# Mutating an antibody Fv against a Ktedonobacterales helix-turn-helix regulator

The binder covers a mixed surface of helices and loops on its target, a helix-turn-helix transcriptional regulator from Ktedonobacterales. Charged and polar side chains lie there alongside exposed hydrophobic ones. All structures and binding outcomes described here come from a model, and none has been measured.

Target sequence: MIVTKSQLKAHEGGGPVTLRQLRESRLLSQNDLAVAVGVLQTTVSNWERGEQRPQFAQLRKLAEFFKLNPQELQQVIEETMAKKS

Starting antibody Fv: VH: EVQLQESGPSLVKPSQTLSLTCSVTGDTIDDNVWSWIRKFPGNKLEYMGYISYEGNTYYHPSLKSRISITRDTSKNQYYLQLNSVTTEDTATYYCASSNLQVWGAGTTVTVSS VL: DIVLTQSPATLSVTPGDSVSLSCRASQSVDNNLHWYQQKSHESPRLLIKYASQLLSGIPSRFSGSGSGTDFTLSINSVETEDFGMYFCQQNLYSPVTFGGGTKLEIK

Predicted complex (target, then binder):
Amino acid sequence: MIVTKSQLKAHEGGGPVTLRQLRESRLLSQNDLAVAVGVLQTTVSNWERGEQRPQFAQLRKLAEFFKLNPQELQQVIEETMAKKS
Amino acid sequence: EVQLQESGPSLVKPSQTLSLTCSVTGDTIDDNVWSWIRKFPGNKLEYMGYISYEGNTYYHPSLKSRISITRDTSKNQYYLQLNSVTTEDTATYYCASSNLQVWGAGTTVTVSS
Amino acid sequence: DIVLTQSPATLSVTPGDSVSLSCRASQSVDNNLHWYQQKSHESPRLLIKYASQLLSGIPSRFSGSGSGTDFTLSINSVETEDFGMYFCQQNLYSPVTFGGGTKLEIK
Repeated sequence: MIVTKSQLKAHEGGGPVTLRQLRESRLLSQNDLAVAVGVLQTTVSNWERGEQRPQFAQLRKLAEFFKLNPQELQQVIEETMAKKS
Repeated sequence: EVQLQESGPSLVKPSQTLSLTCSVTGDTIDDNVWSWIRKFPGNKLEYMGYISYEGNTYYHPSLKSRISITRDTSKNQYYLQLNSVTTEDTATYYCASSNLQVWGAGTTVTVSS
Repeated sequence: DIVLTQSPATLSVTPGDSVSLSCRASQSVDNNLHWYQQKSHESPRLLIKYASQLLSGIPSRFSGSGSGTDFTLSINSVETEDFGMYFCQQNLYSPVTFGGGTKLEIK
């Protein structure tokens, strides 16, 4: 299922949602998200630039934190990775 | 410890542009989401919008045609412009850090002839 | 827009009383509900994030509960420094919205 902007209503704008867009729409800094999921701020930066994909355990924490089901989060991650070729 | 302070005029005439500055001092974080919020007489709070370090902005739909939020990261300053103000824009204006955790002291702006 | 309805609008209590403040959302915001205190002539202070997570430095007499549409801020044994305005805020849906506030005042 493709996550749409109606399913991520804190985000306003066209197109699929990236992890950076999701984080910013919740008014979070990278460090805020890092603390929430138990990683370094640089790890969140790498995820958002598409240079590193979150591991399974980290995906579960992200999904729980953002209140997304696994498919919604997977779409966010895939959109984030697609922004870097 | 991050500290925020709003500055700008306390009186603005109707139809003019309200311009405010948020100055950030202390332990600043480059990757932050900087918000503007206002409180109307009667204690109603309205979230106005944000700017991120990357320059991404969000504006409240009711303000979209009149609001601009910008930044100068070299000065650690963030700016609010609100065009074409009316007396209904009279409020105390706050800037706040990510997660709305640290707020400035607020600056009261009166829009009056 | 998500409407957050706070009740009561004013709550008059004697120091030492325990109180509960209500915030109801017009539709589910999951746990994306946050509580602020604003005392006279001060800026808002974040007390509780994500419905129940007490921020560091906030007294343990404050607690939050609820999820979905119904949320409660509880103050166990109100102290004189607790009087002021209390606001809830949601950030799951755009636009970010605040409740109308509850004024906690001395009886």

Numbering runs sequentially along each chain, without an antibody numbering scheme. Binder residues are labelled heavy or light, and all others belong to the target. At the start, the heavy chain reaches Arg20, Glu24 and the stretch from Leu27 to Gln30, while the light chain meets Lys9, Arg26, Leu27, Phe65 and Lys67. Each mutant is made from the best design so far and compared with it.

## Heavy Ser98 to Thr, light Leu92 to Gln

Carrying these mutations, the binder is predicted to interact far more weakly than the starting design. Heavy Ser98 in CDR-H3 rests against Leu28 and Ser29, and light Leu92 in CDR-L3 grazes Lys9, Ala10 and Arg26. The mutant has no reliable pose, so contacts cannot explain the loss. The starting design stays.

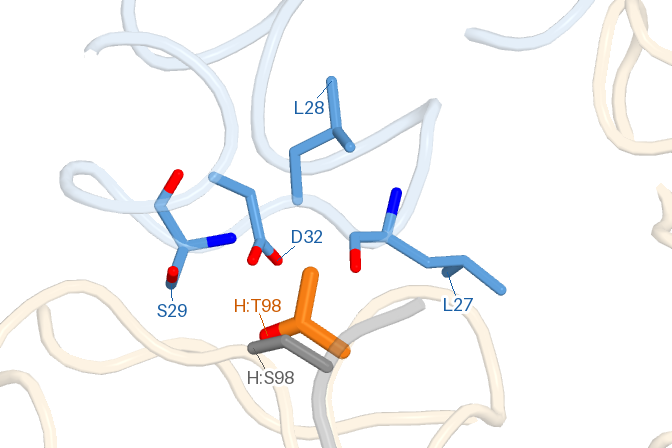
Heavy Ser98 to Thr, overlaid on the earlier pose near Leu27, Leu28, Ser29 and Asp32, with the old side chain gray, the new one orange and target residues blue. Dashes in these pictures mark polar contacts in a single prediction; the description keeps to bonds found in a majority of the models.

## Heavy Ile29 to Arg, light Val96 to Ile

The calculations indicate that this pair strongly favors complex formation. Heavy Ile29 in CDR-H1 has no lasting target contact, whereas arginine lies against Asn31 and hydrogen-bonds to it and to Gln41. Nearby, heavy Asp31 gains contact with Ser29 and hydrogen bonds to the backbone of Gln30 and Asn31. Light position 96 touches Leu27 as either valine or isoleucine.

Arginine's reach and hydrogen-bond donors plausibly suit this amide-rich patch, although the two mutations are not tested apart. Both are carried forward.

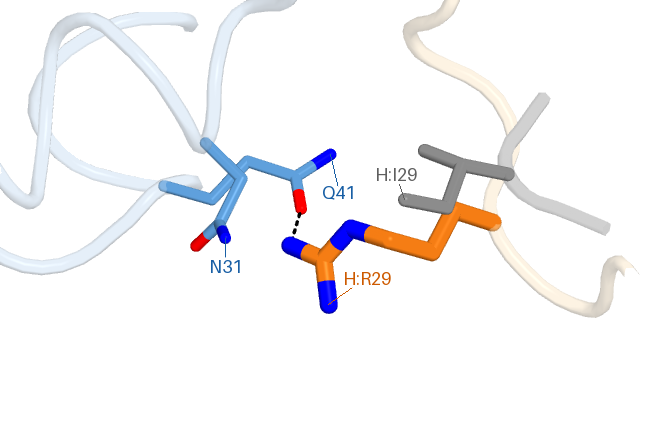
Heavy Ile29 to Arg, with Asn31 and Gln41.

## Heavy Glu54 to Asp, light Ser94 to Glu

With these mutations in place, the binder is expected to hold the target more loosely. Heavy Glu54 in CDR-H2 leans on Arg20 and forms salt bridges with Arg20 and Arg23. The shorter aspartate keeps the Arg20 bridge but loses the packing and the link to Arg23, which suggests that reach matters. Light position 94 makes only glancing contacts either way. Neither mutation is kept.

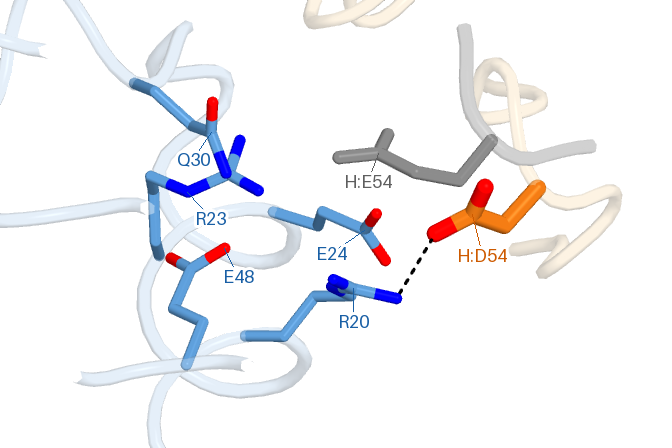
Heavy Glu54 to Asp, with Arg20, Arg23, Glu24, Gln30 and Glu48.

## Heavy Asn99 to His, light Leu92 to Trp

This pair falls far below the best design so far in predicted binding. Heavy Asn99 hydrogen-bonds to Asp32 and, backbone to backbone, to Leu27, while light Leu92 only brushes the target. The larger rings may be hard to accommodate, but the mutant yields no dependable pose to check this against. It is set aside.

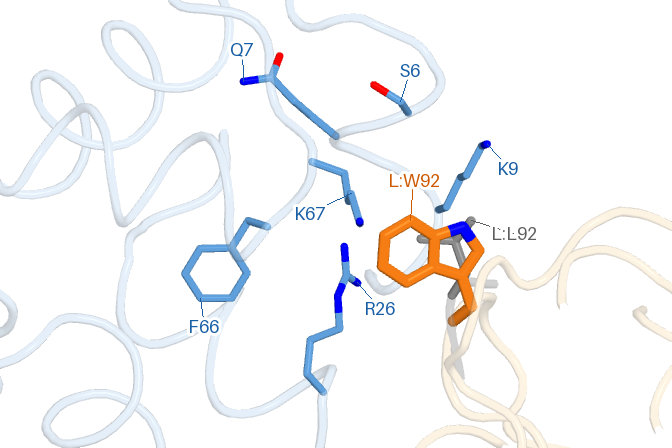
Light Leu92 to Trp, with Ser6, Gln7, Lys9, Arg26, Phe66 and Lys67.

## Heavy Leu100 to Glu, light Tyr93 to Gln

The computed effect of these mutations on binding is unfavorable. Heavy Leu100 sits against Leu27 and light Tyr93 against Ser6, and neither replacement holds a steady contact. A carboxylate is probably a poor partner for leucine. The pose also shifts, making new hydrogen bonds to Arg20, Arg23 and Ser25 while heavy Arg29 and heavy Asp31 lose contacts with Asn31. Both mutations are dropped.

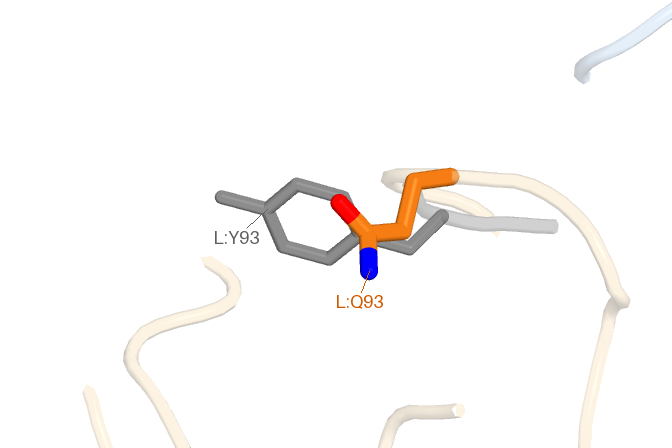
Light Tyr93 to Gln, with the old binder overlaid on the new pose and no target residue near enough to draw.

## Heavy Glu54 to Tyr, light Leu92 to His

After these mutations, the binder likely binds more loosely, according to the model. Heavy Tyr54 still touches Arg20 and adds a hydrogen bond to Gln30, but being neutral it gives up the salt bridges. Light His92 only skims Thr4, and heavy Arg29 stops resting on Asn31. Together with the aspartate mutant, this hints that heavy position 54 needs both length and negative charge. The best design so far is unchanged.

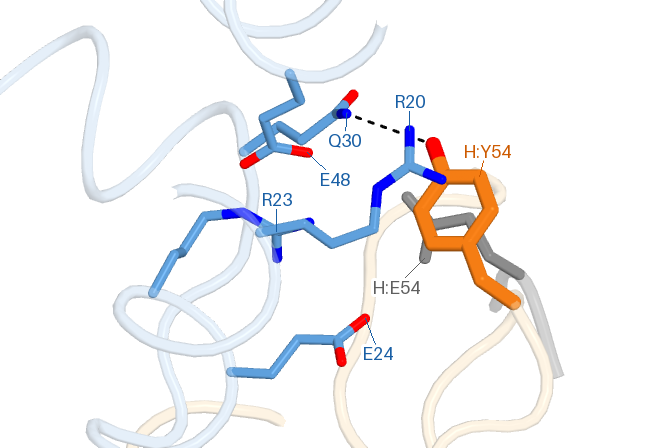
Heavy Glu54 to Tyr, with Arg20, Arg23, Glu24, Gln30 and Glu48.

## Light Asn32 to Met, light Tyr93 to Trp

Carrying this pair, the binder forms a stronger predicted interaction than the best design so far. Light Asn32 in CDR-L1 hardly reaches Arg26, whereas methionine settles against Arg26, Phe66 and Lys67. Its flexible, nonpolar side chain plausibly suits the phenyl ring and the aliphatic stems of the two basic residues. At light position 93, tryptophan trades contact with Ser6 for Lys9. The gain belongs to the pair, and both are carried forward.

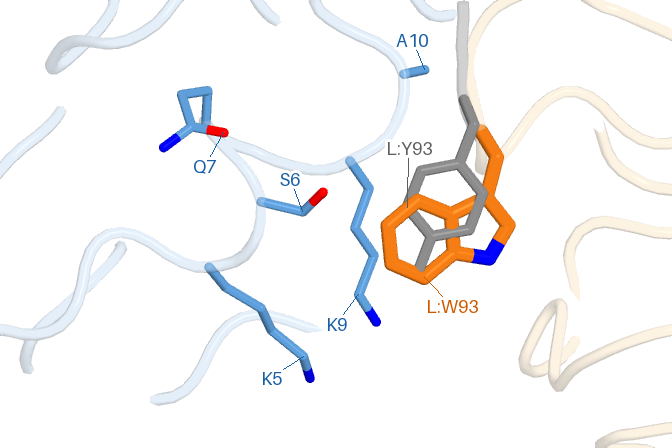
Light Tyr93 to Trp, with Lys5, Ser6, Gln7, Lys9 and Ala10.

## Heavy Ser52 to Gly, heavy Ser98 to Met

The calculations indicate that these mutations disfavor complex formation. Glycine removes the hydroxyl of heavy Ser52, and the hydrogen bond to Glu24 is lost. Heavy Met98 fails to keep serine's contact with Ser29. The pose shifts, gaining hydrogen bonds to Arg20, Arg23 and Ser25 but losing links from CDR-H1 to Asn31 and Gln41. Neither mutation is retained.

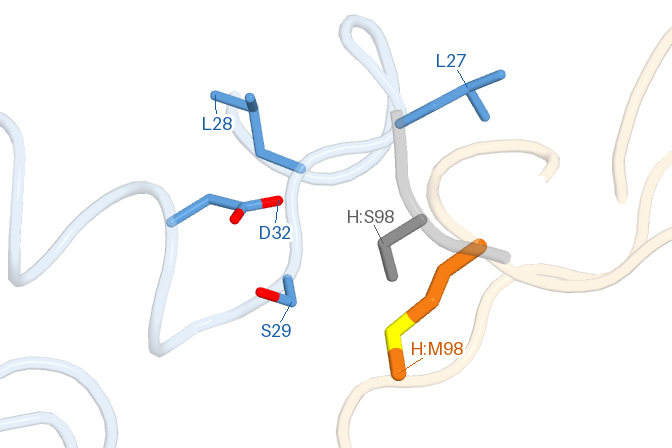
Heavy Ser98 to Met, with Leu27, Leu28, Ser29 and Asp32.

## Heavy Leu100 to Ile, light Trp93 to Lys

Once these mutations are made, the modelled binder holds the target far more loosely. Heavy Ile100 preserves the contact with Leu27. Light Lys93, however, loses tryptophan's contact with Lys9, and light Asp30 and light Met32 come away from Lys67. Replacing a broad ring with a positive charge near basic residues may be the cost, though the isoleucine cannot be cleared. The mutant is discarded.

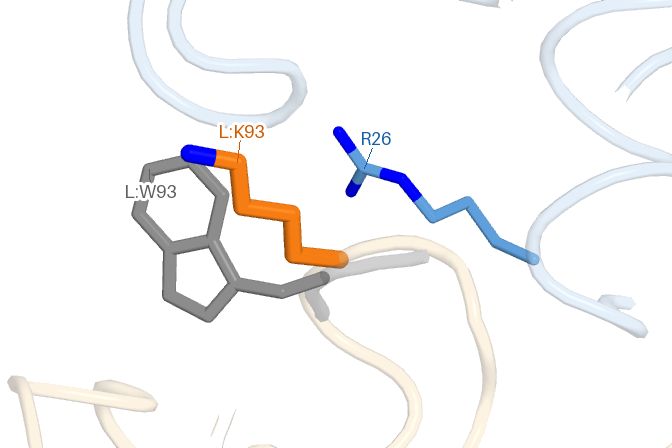
Light Trp93 to Lys near Arg26, with the old binder overlaid on the new pose.

## Heavy Ser98 to Thr, light Ser94 to Gly

This pair roughly matches the best design so far in predicted binding. Heavy Thr98 touches Leu28 as well as Ser29, while light Gly94 gives up the contact with Ala10. New hydrogen bonds to Arg23 and Arg26, and a salt bridge from light Asp30 to Lys67, may offset lost CDR-H1 links to Asn31 and Gln41.

Threonine is tolerated here, so the first mutant's loss may reflect light Gln92 or the different background. The best design so far stays.

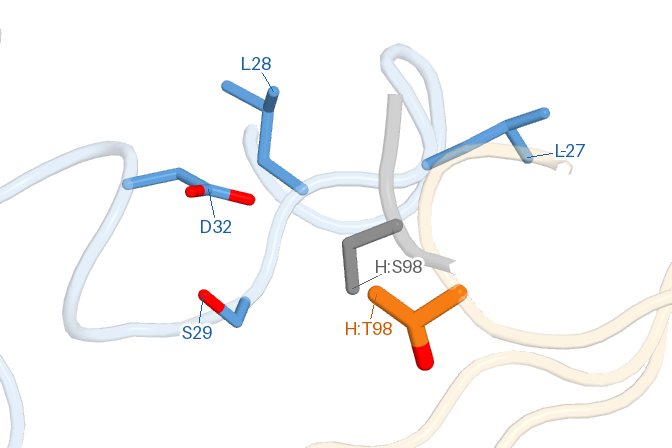
Heavy Ser98 to Thr, with Leu27, Leu28, Ser29 and Asp32.

## Heavy Asn56 to Arg, heavy Ser98 to Met

The computed effect of this pair on binding is strongly unfavorable. Heavy Asn56 hydrogen-bonds to Glu24. Arginine forms a salt bridge there instead, but also brings its positive charge against Arg20. Heavy Met98 touches Glu24, Leu27 and Leu28 in place of Ser29, and CDR-H1 again loses links to Asn31 and Gln41. Repulsion and added bulk may outweigh the new contacts. Neither mutation is kept.

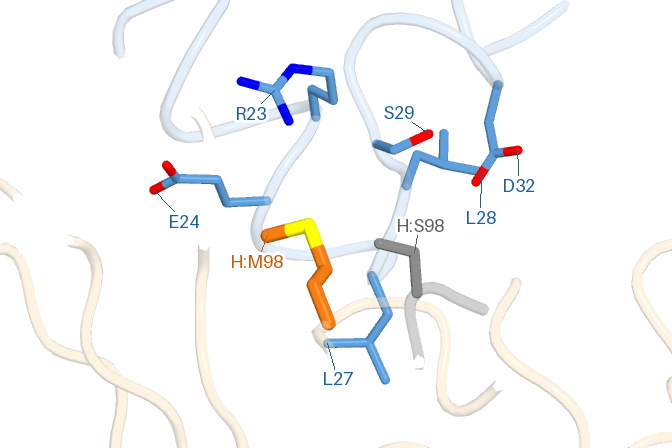
Heavy Ser98 to Met, with Arg23, Glu24, Leu27, Leu28, Ser29 and Asp32.

## Heavy Tyr50 to His, light Ser94 to Arg

After these mutations, the binder is predicted to bind more loosely. Heavy Tyr50 in CDR-H2 spans Glu24, Ser25 and Leu27, while the smaller histidine reaches only Leu27. Light Arg94 lies against Ser25 instead of Ala10. Reduced aromatic coverage is one plausible cause. Both mutations are left behind.

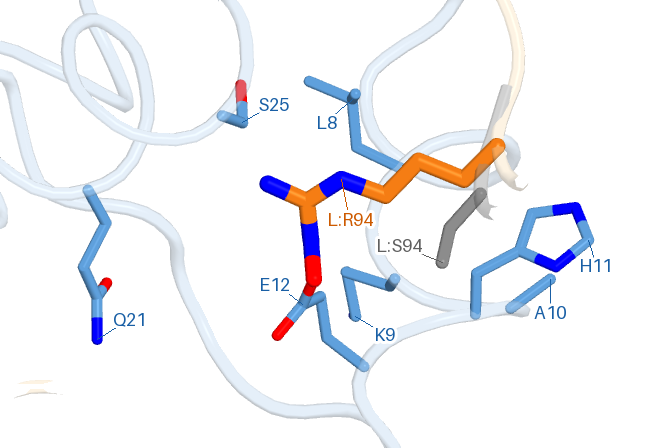
Light Ser94 to Arg, with Leu8, Lys9, Ala10, His11, Glu12, Gln21 and Ser25.

## Heavy Ser35 to Trp, heavy Ser98 to Asn

Carrying these mutations, the binder has a far weaker predicted interaction than the best design so far. Heavy Ser35 lies just within reach of Leu27, and heavy Ser98 rests on Ser29. Tryptophan might crowd this area, but the mutant's pose is too uncertain for contacts to show it. The mutant is set aside.

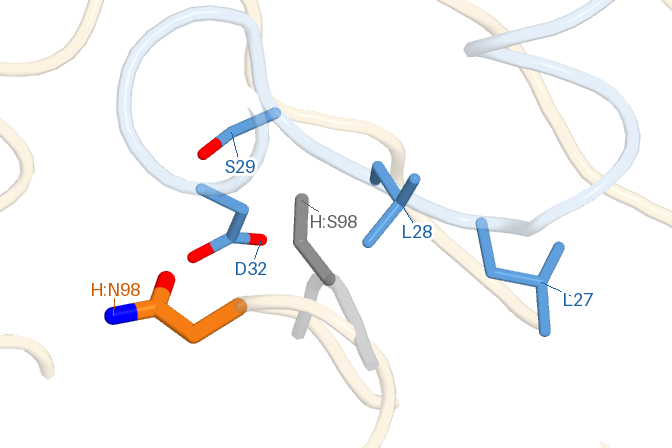
Heavy Ser98 to Asn, overlaid on the earlier pose near Leu27, Leu28, Ser29 and Asp32.

## Heavy Asn56 to Asp, light Ser94 to Glu

The calculations indicate that this pair strongly disfavors complex formation. Heavy Asp56 leaves Glu24 and hydrogen-bonds to Gln21, as might be expected when an amide donor becomes a like charge. Light Glu94 loses Ala10 and only grazes Gln7, Leu8 and Ser25. Heavy Arg29 also stops resting on Asn31, and light Met32 on Lys67. Neither mutation is adopted.

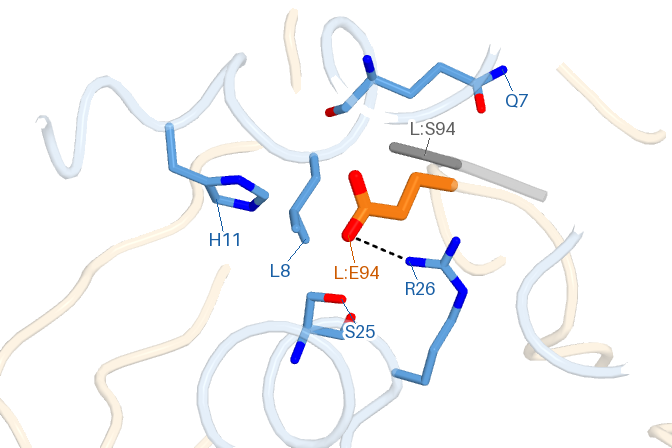
Light Ser94 to Glu, with the old binder overlaid on the new pose near Gln7, Leu8, His11, Ser25 and Arg26.

## Heavy Tyr59 to His, light Tyr50 to Glu

With these mutations, the binder is expected to hold the target far more loosely. Heavy Tyr59 has only a faint contact with Glu12, which histidine loses. Light Tyr50 in CDR-L2 rests on Phe65, a ring that glutamate scarcely touches, and light Met32 parts from Phe66 and Lys67. A charge probably disrupts this nonpolar cluster. Both mutations are dropped.

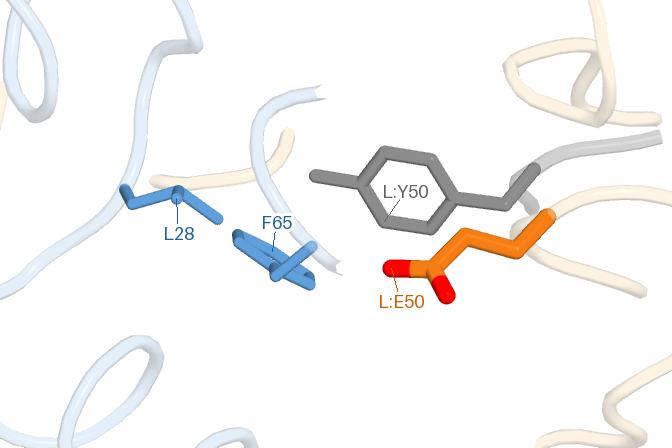
Light Tyr50 to Glu, with Leu28 and Phe65.

## The resulting design

The overall best design carries heavy Ile29 to Arg, light Val96 to Ile, light Asn32 to Met and light Tyr93 to Trp. Its predicted binding is far better than that of the start, and the modelled interface is moderately confident.

Final sequence: VH: EVQLQESGPSLVKPSQTLSLTCSVTGDTRDDNVWSWIRKFPGNKLEYMGYISYEGNTYYHPSLKSRISITRDTSKNQYYLQLNSVTTEDTATYYCASSNLQVWGAGTTVTVSS VL: DIVLTQSPATLSVTPGDSVSLSCRASQSVDNMLHWYQQKSHESPRLLIKYASQLLSGIPSRFSGSGSGTDFTLSINSVETEDFGMYFCQQNLWSPITFGGGTKLEIK

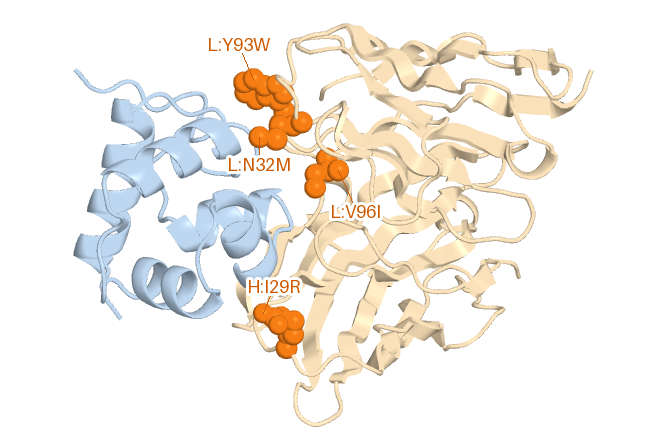
The final complex, with the target pale blue, the binder pale orange and the side chains that differ from the start as orange spheres.

## What this target wants from a binder

Because the mutations come in pairs, preferences at single positions are inferences. The predictions favor nonpolar and aromatic cover for Leu27, supplied by heavy Val33, Tyr47, Tyr50 and Leu100 and by light Ile96. The patch from Phe65 to Lys67 suits an aromatic ring at light position 50 and a flexible nonpolar side chain at light 32. Lys9 suits a broad ring at light 93.

Among the polar contacts, the predictions favor a long donor at heavy 29 for Asn31 and Gln41, supported by heavy Asp31, and a long acid at heavy 54 for Arg20. Small neutral donors at heavy 52 and 56 serve Glu24, and heavy Asn99 links Asp32 and the Leu27 backbone. Heavy 98 does best with a small hydroxyl side chain.

The predictions argue against charges at heavy 56 and 100 or at light 50, 93 and 94, and against extra bulk at heavy 35, 98 and 99. They give no reason to replace light Leu92.